# Fitting a nanobody to a helix and its neighbouring loops on a STAS domain

A surface that mixes small hydrophobic side chains with charged groups and exposed backbone poses two problems at once. A binder has to cover the nonpolar parts closely while leaving the polar groups with either water or a hydrogen-bonding partner. The site studied here, on a STAS domain-containing protein from Shimia, was such a surface, and the binder was a nanobody.

Target sequence: MNTENTSPQPDCIALPQQLDFAHCSELRLAIEASRGQPLALDAHHVEFLGGAGAELLLATRAEWDARGLAFELKQPSDEFLKGMERLGLPHDCLVERGNA

Starting nanobody: QVQLQESGGGLVQAGGSLRLSCAASGNLFNVVVMGWYRQAPGKERELVAGIRSGGGTNYADSVKGRFTISRDNAKNTVYLQMNSLKPEDTAVYYCAVALIRRDRGVRLVAYWGQGTQVTVSS

Predicted structure:
């Protein structure tokens, strides 16, 4: 049986719709404050993935992996996946196998 | 809108302690994290300590074991207990909150306090 928090706020951090140079500052703050903890990011609202956003997410994945902490990117939108392809990035750089 | 009010800064001798408080008011739905940042003269602002809505904490390496972040959800207040203070802890300390807004698409939004000076004399 799941013990759910009754708060409307999930533990997962929702990624903003625009993941480009202009829109990553607040995401960086939330990631910084989450160091040392498992991290789940929800990508289902992403409408654009730019190079700055991808770089931030890849650096974050690498840091979490190096610390042995869980990193998960959930529910990538079609636009997120298209953004990864446009940037020449294999989906498994960020997305769990079997769900990509 | 969210407003943050810091208190508890001041002048203290090395080895001493201070407790900072940050009282938050306004639309506090969907808070992801609250935290303390600091900026010393000529340096960039850096994270000191953060606390996720679920209670997990993170600390800068330079303050681990000396500083403790905590939260009183009933008062919407976050605290920073600073022990064993050193001159290099001298800075303006800022409270920040990051939260999710959904009214014009999904966005992360941050609010900052005005800052409180902490000065540690040798």
């Amino acid at each position: 049986m799941n013990t759910e928090n009754t708060s409307p706020q999930p533990d997962c951090i929702a990624l903003p719709q625009q993941l480009d140079f202009a829109h990553c500052s607040e995401l960086r703050l939330a990631i910084e404050a989450s160091r040392g903890q498992p991290l789940a990011l929800d990508a289902h609202h992403v409408e654009f993935l730019g190079g700055a956003g991808a770089e931030l997410l890849l650096a974050t994945r690498a840091e979490w992996d190096a610390r042995g902490l869980a990193f998960e990117l959930k529910q990538p939108s079609d636009e997120f996946l298209k953004g990864m392809e446009r940037l020449g990035l294999p989906h498994d750089c960020l997305v769990e196998r079997g769900n990509a | 809108q969210v407003q943050l009010q810091e208190s508890g800064g001041g002048l203290v001798q090395a080895g001493g302690s201070l407790r900072l408080s940050c009282a938050a008011s306004g639309n506090l739905f969907n808070v992801v994290v609250m935290g303390w940042y600091r900026q010393a003269p000529g340096k960039e602002r850096e994270l000191v300590a953060g606390i996720r809505s679920g209670g997990g904490t993170n600390y800068a390496d330079s303050v681990k074991g000396r500083f403790t972040i905590s939260r009183d959800n009933a008062k919407n207040t976050v605290y920073l207990q600073m022990n064993s203070l050193k001159p290099e802890d001298t800075a303006v300390y800022y409270c920040a909150v990051a939260l999710i807004r959904r009214d014009r698409g999904v966005r992360l939004v941050a609010y900052w306090g005005q800052g409180t000076q902490v000065t540690v004399s040798s």

All structures were computed, and each change in binding was judged from a model's assessment of the predicted interface, with nothing measured. Residues are numbered sequentially along each chain, without an antibody numbering scheme.

The target offered a helical stretch from E26 to S34, beside loops carrying D11, I13 to Q17, R35, Q37 and H45. The nanobody met it with all three binding loops (CDR1, CDR2 and CDR3) and with framework residues Y37, L47 and W112. Each trial was made from the best design so far and compared with it.

## CDR3 and CDR2 at the target's loops

Trial 1 made the mutation V106Q in CDR3. The binder's V106 lay against target H45, and its backbone was hydrogen-bonded to target Q17, including a main-chain pairing. The variant was expected to be a much weaker binder. The model could not place it with confidence, so its contacts were unknown. Valine's branched side chain favors an extended backbone, and flexible, polar glutamine may have supported the pairing less well.

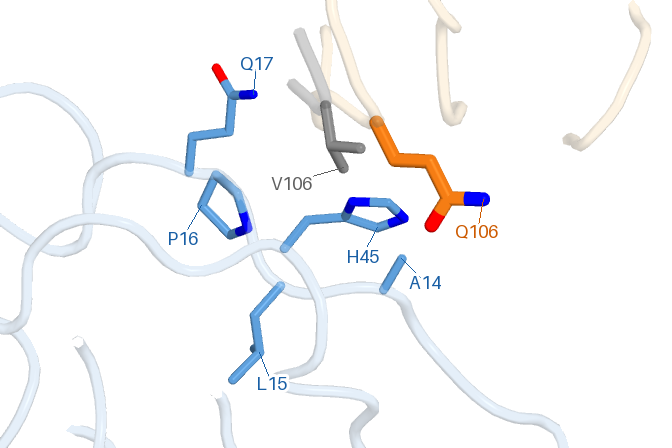
V106Q, with the old side chain in gray, the new one in orange, and target residues including P16, Q17 and H45 in blue. Dashes in these pictures mark polar contacts in a single prediction; the text follows the consensus of the predictions, so the two can differ.

Trial 2 combined V106S with L108Y, replacing both the valine beside target Q17 and H45 and a leucine that rested on E26 and L27 of the target helix. The pair came out far behind in the prediction, with no dependable binding geometry. Either the smaller serine or the bulkier tyrosine could have been responsible.

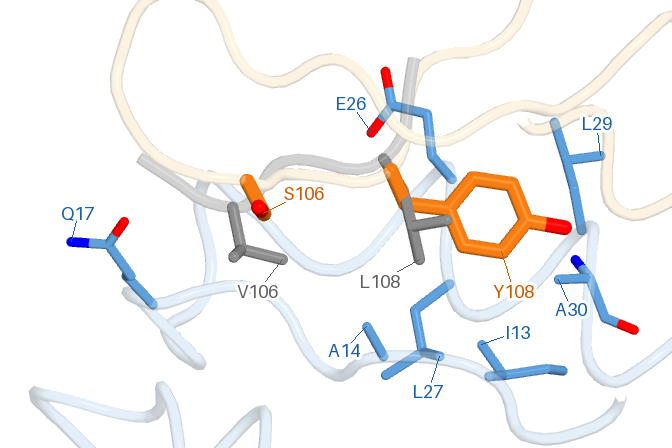
L108Y and V106S laid onto the earlier design's pose, with target residues including Q17, E26 and L27.

Trial 3 introduced G56V in CDR2, where the glycine only grazed target Q37. This was predicted to impair binding, and the arrangement of the complex became uncertain. The loop may have needed glycine's backbone freedom, or lacked room for a side chain.

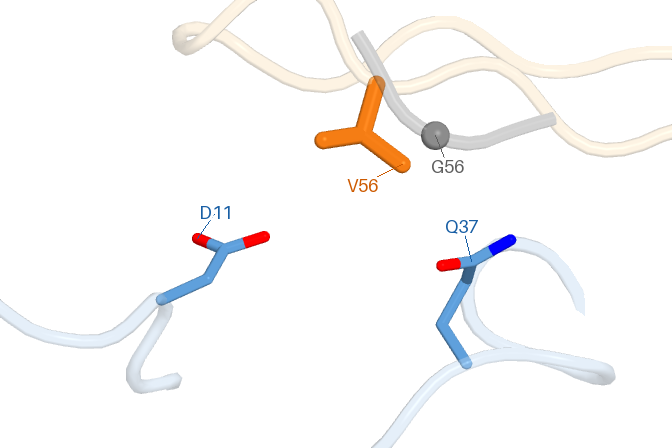
G56V beside target D11 and Q37.

Trial 4 tested V106S alone, at the valine next to target Q17 and H45. The predicted effect was strongly negative, and no reliable pose emerged. Serine was therefore enough to cause a large setback without L108Y, possibly because it lacked valine's branching and nonpolar surface.

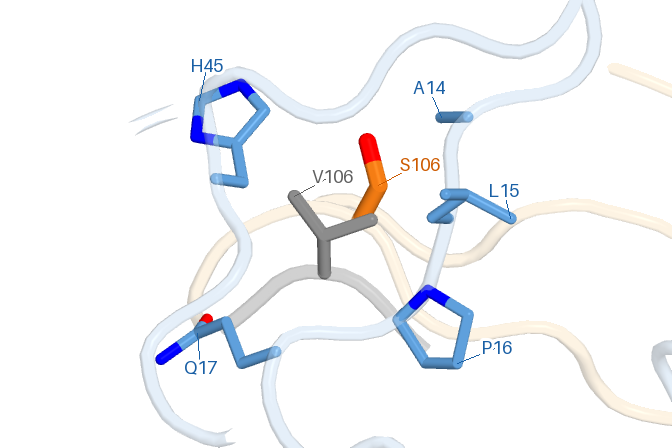
V106S overlaid on the earlier pose, near target P16, Q17 and H45.

## Along the target helix

Trial 5 paired R52T in CDR2 with A98V in CDR3. The binder's R52 had touched target S34 and hydrogen-bonded to the backbone of target D11, whereas A98 had no consistent contact. This variant was expected to be a much stronger binder, and both mutations were carried forward.

T52 kept the contact with S34 and formed a hydrogen bond to D11, while V98 reached target L29. The binder's N58 lost its contact with target A33. Valine plausibly extended the hydrophobic cover that the binder's Y37 and W112 already gave L29, and threonine may have served its site with less flexibility than arginine. Because the mutations came together, neither could be given the credit.

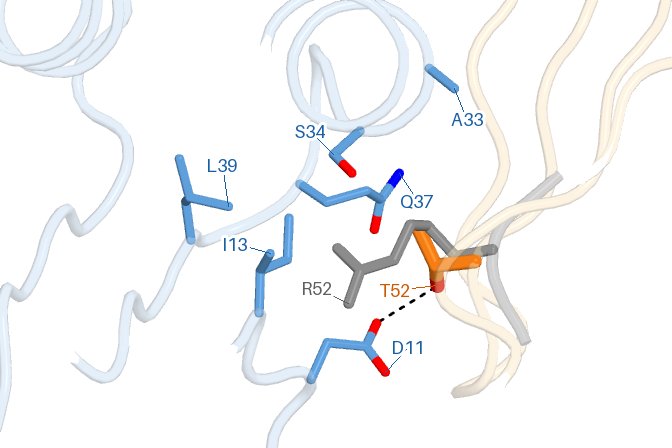
R52T with target residues including D11, S34 and Q37.

## CDR3 between Q17 and the helix

Trial 6 made V106R. In the best design so far, this valine nestled against target P16, Q17 and H45 while pairing with the backbone of Q17. Arginine was predicted to impair binding severely. It kept the main-chain pairing, touched target A14 and H45, and hydrogen-bonded to H45. However, the packing against P16 and Q17 disappeared, as did that of the binder's T52 against target S34. The new hydrogen bond apparently could not replace a compact fit.

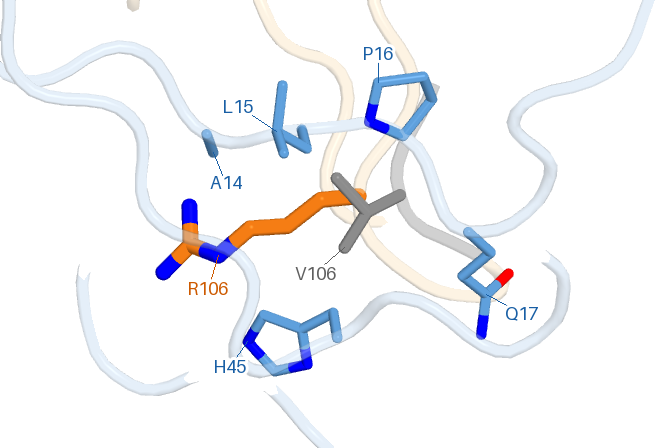
V106R among target A14, P16, Q17 and H45.

In trial 7, R107G removed a binder side chain that only brushed target P16. The variant fell far behind in the prediction and could not be docked with any certainty. So slight a contact did not explain the result, though glycine may have loosened the backbone between the binder's V106 and L108.

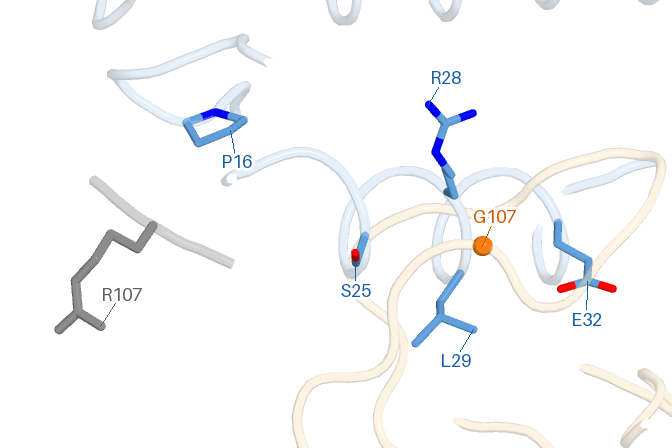
R107G superimposed on the earlier pose, with target residues including P16, R28 and L29.

Trial 8 introduced A110Y at a binder alanine that lay just within reach of target E26 and L29. A much weaker binder was expected, and the model gave no trustworthy placement. An aromatic ring may have been too large for the space beside the helix.

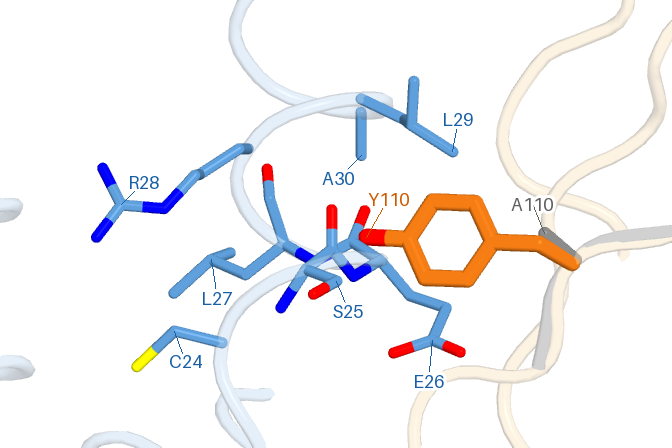
A110Y laid onto the earlier pose, alongside target C24 to A30.

Trial 9 joined V33I in CDR1 with V106S. The binder's V33 covered target A30 and A33, and V106 met target P16, Q17 and H45. The predicted effect was negative. I33 touched the same alanines, while S106 retained the main-chain pairing and the H45 contact but no longer packed against P16 or Q17. That loss was a plausible cause, although V33I was not isolated. The setback was milder than in trial 4, but the parent design also differed, so this did not show that isoleucine helped.

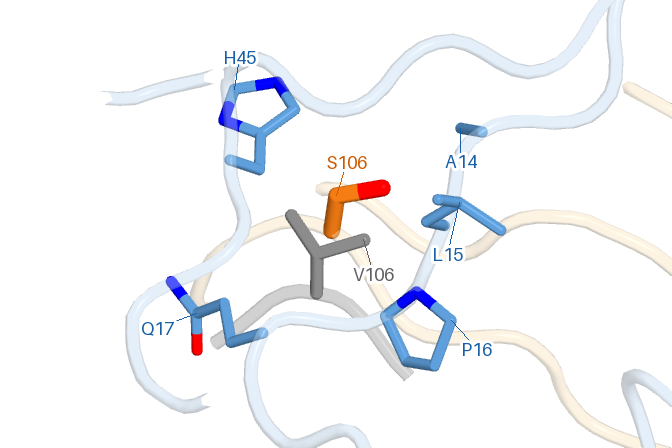
V106S with target residues including P16, Q17 and H45.

Trial 10 made A110N, again at the alanine lightly touching target E26 and L29. Asparagine came out far behind in the prediction, leaving the pose unresolved. Since a modest polar group and a large ring fared alike, the position probably called for a very small side chain.

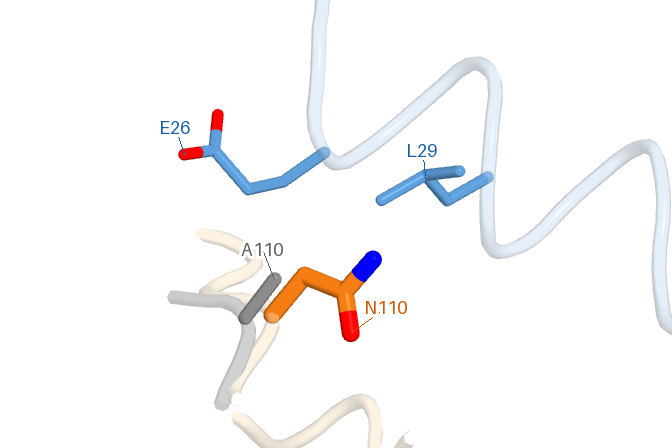
A110N overlaid on the earlier pose, next to target E26 and L29.

## CDR2 beside D11 and Q37

Trial 11 tested T52K, replacing the threonine that hydrogen-bonded to target D11 and rested against target S34. Lysine was predicted to impair binding. It lost the S34 contact but formed a salt bridge with D11 and a hydrogen bond to target Q37. Elsewhere, the binder's Y37 and N58 gained hydrogen bonds to the target backbone at L29 and R35 respectively, and N58 again touched target A33.

These added contacts did not account for the outcome. One possibility was that ordering a long side chain and stripping water from its charge cost more than the new interactions returned.

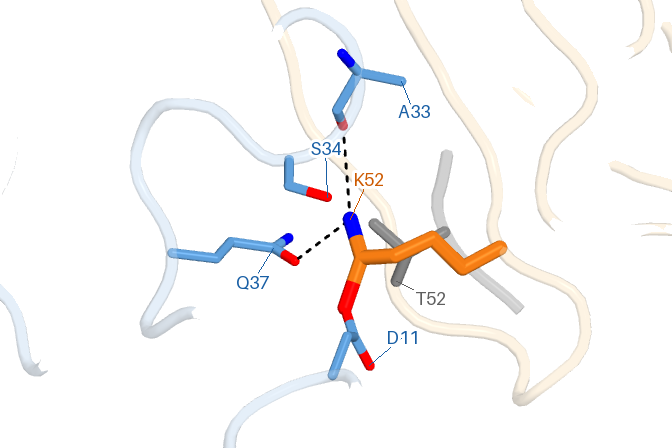
T52K with target D11, A33, S34 and Q37.

Trial 12 placed G56N at the glycine that skimmed target Q37. The variant was expected to be a weaker binder. N56 lay against Q37 and hydrogen-bonded to target D11, while the backbone of the binder's G54 lost its own bond to D11. Taken with G56V, this suggested that glycine suited the loop's shape better than a residue with a side chain, polar or nonpolar.

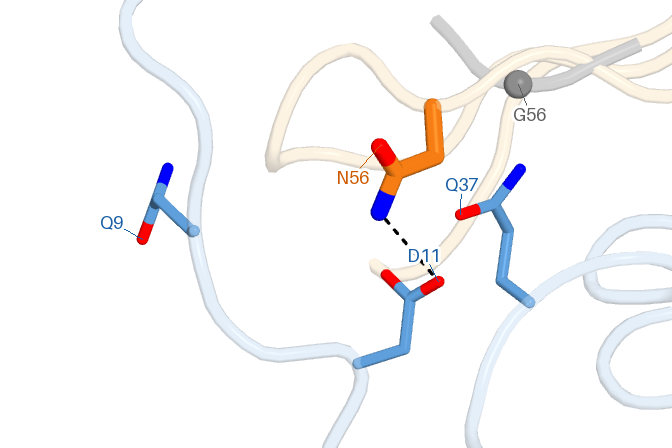
G56N near target Q9, D11 and Q37.

## CDR3 at L27 and H45

Trial 13 examined L108Y alone, at a leucine then seated against target P16, E26 and L27. The predicted effect was large and negative. Tyrosine kept those partners, added target I13, A14 and A30, and hydrogen-bonded to the backbone of A14. The bond from the binder's G54 to target D11 was lost. The wider reach offered no clear explanation, but the ring may have crowded a space that fitted leucine.

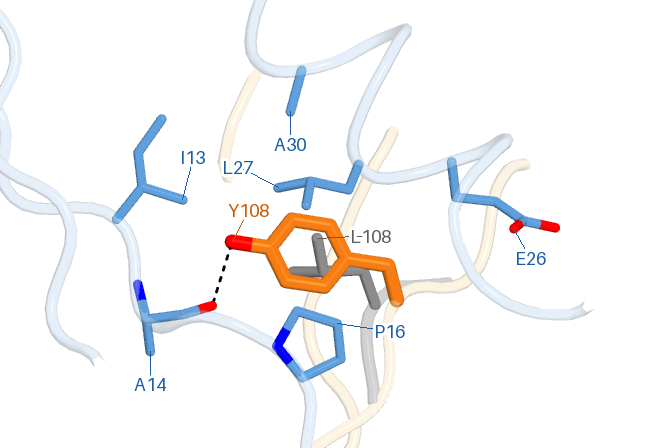
L108Y among target I13, A14, P16, E26, L27 and A30.

Trial 14 made R102Y, exchanging a binder arginine that hydrogen-bonded to target H45. Predicted binding was essentially unchanged, and the mutation was not kept. Tyrosine made only glancing contact with H45, which suggested that the hydrogen bond had contributed little, as is common where water competes for polar groups.

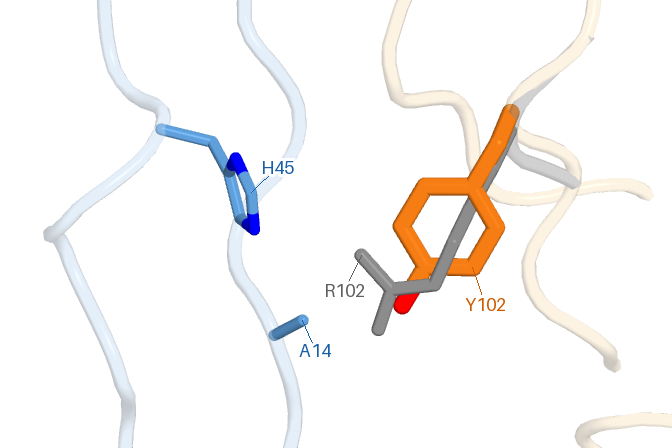
R102Y beside target A14 and H45.

## CDR1 behind the contact surface

Trial 15 introduced M34T at a binder methionine with no persistent target contact. The variant came out ahead in the prediction and became the best design so far. T34 made no persistent contact either, and the bond from the binder's G54 to target D11 disappeared, so contacts did not explain the gain. This position usually faces into a nanobody's core, and a smaller residue may have adjusted how the neighbouring V32 and V33 were presented. The result also cast doubt on the lost G54 bond as the sole cause in trials 12 and 13.

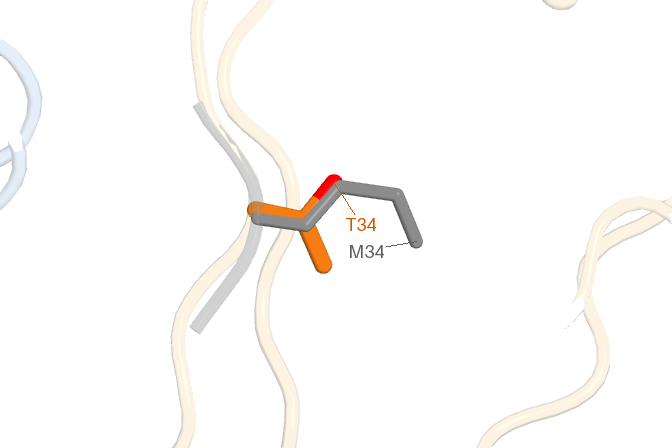
M34T, with no target residue close enough to be drawn.

## Side chains near the helix and P16

Trial 16 made L108A, shortening the leucine that leaned on target E26 and L27. This was predicted to impair binding greatly. Alanine still touched E26 but no longer reached L27, and the nanobody shifted on the target. Together with L108Y, this pointed to a preferred size, with alanine probably too small and tyrosine too bulky.

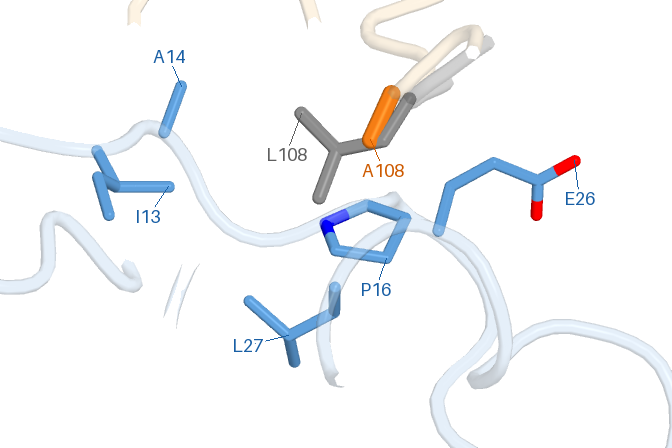
L108A with target residues including P16, E26 and L27.

Trial 17 combined T52L and V98M. At this stage the binder's T52 contacted target S34, and V98 contacted target E26 and L29. The pair was expected to give a much weaker binder, and its position on the target could not be established. Both mutations replaced short side chains branched near the backbone with longer ones, so crowding was plausible at either site.

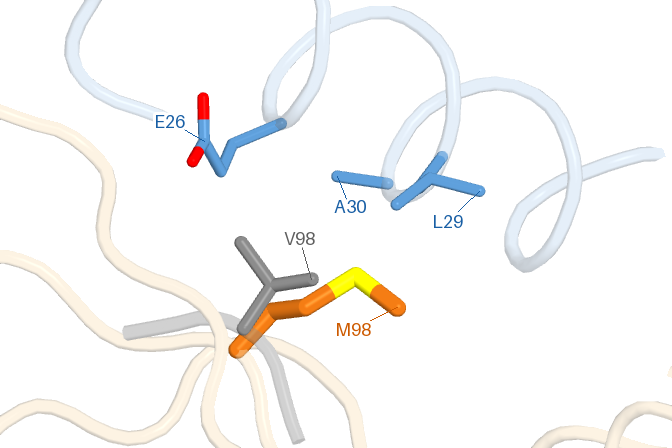
V98M laid onto the earlier pose, with target E26, L29 and A30.

Trial 18 tested R107Y at the arginine in marginal contact with target P16. It came out far behind in the prediction. Tyrosine touched P16 just as lightly, leaving the loss unexplained by contacts. Since glycine had also fared poorly, arginine may have supported the conformation of CDR3 or supplied a useful positive charge near an acidic target.

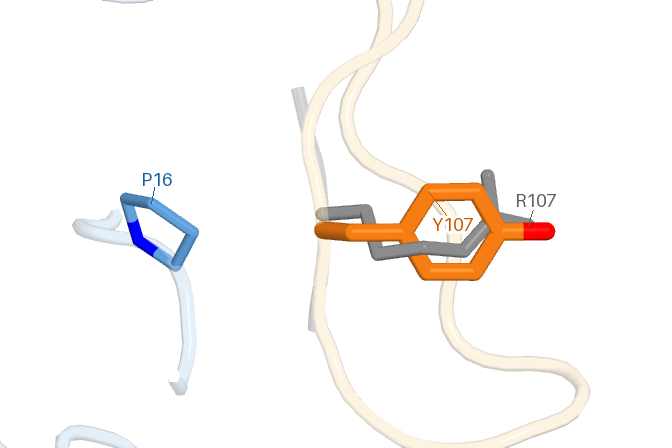
R107Y next to target P16.

## The whole interface

The best design overall came from trial 15 and carried M34T, R52T and A98V. It was expected to be a much stronger binder than the starting nanobody, and its interface was modelled with confidence.

Final nanobody: QVQLQESGGGLVQAGGSLRLSCAASGNLFNVVVTGWYRQAPGKERELVAGITSGGGTNYADSVKGRFTISRDNAKNTVYLQMNSLKPEDTAVYYCAVVLIRRDRGVRLVAYWGQGTQVTVSS

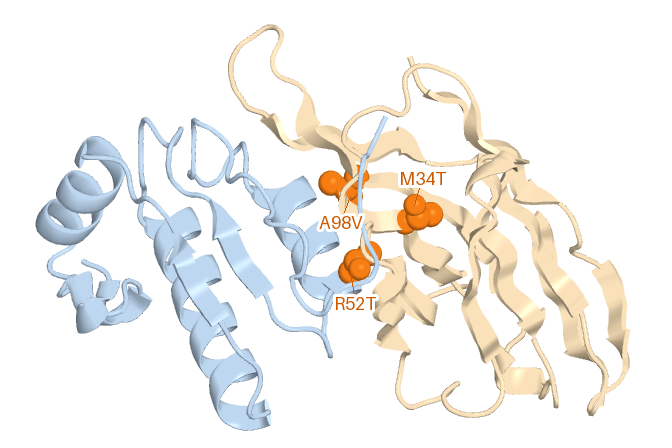
The final complex, with the target in pale blue, the binder in pale orange, and side chains that differ from the start as orange spheres.

The predictions favored a closely fitted nonpolar surface over the target helix. The binder's V33 covered target A30 and A33, its Y37, V98 and W112 gathered around target L29, and its L47 met target E32. At binder position 108, leucine was preferred against target E26 and L27. Along the target's loops, the binder's V32 covered I13, and a compact valine at 106 best combined packing against H45 with backbone pairing to Q17.

In CDR2, the favored design used short polar residues, with T52 against target S34, S53 hydrogen-bonded to target D11, the backbone of T57 bonded to target Q37, and N58 bonded to the backbone of target E32. Binder positions with little or no contact mattered too: the predictions preferred threonine at 34, glycine at 56, arginine at 107 and alanine at 110. They disfavored polar replacements at 106, a much larger or smaller residue at 108, added bulk at 56 or 110, and lysine at 52, even where the change brought new hydrogen bonds or a salt bridge.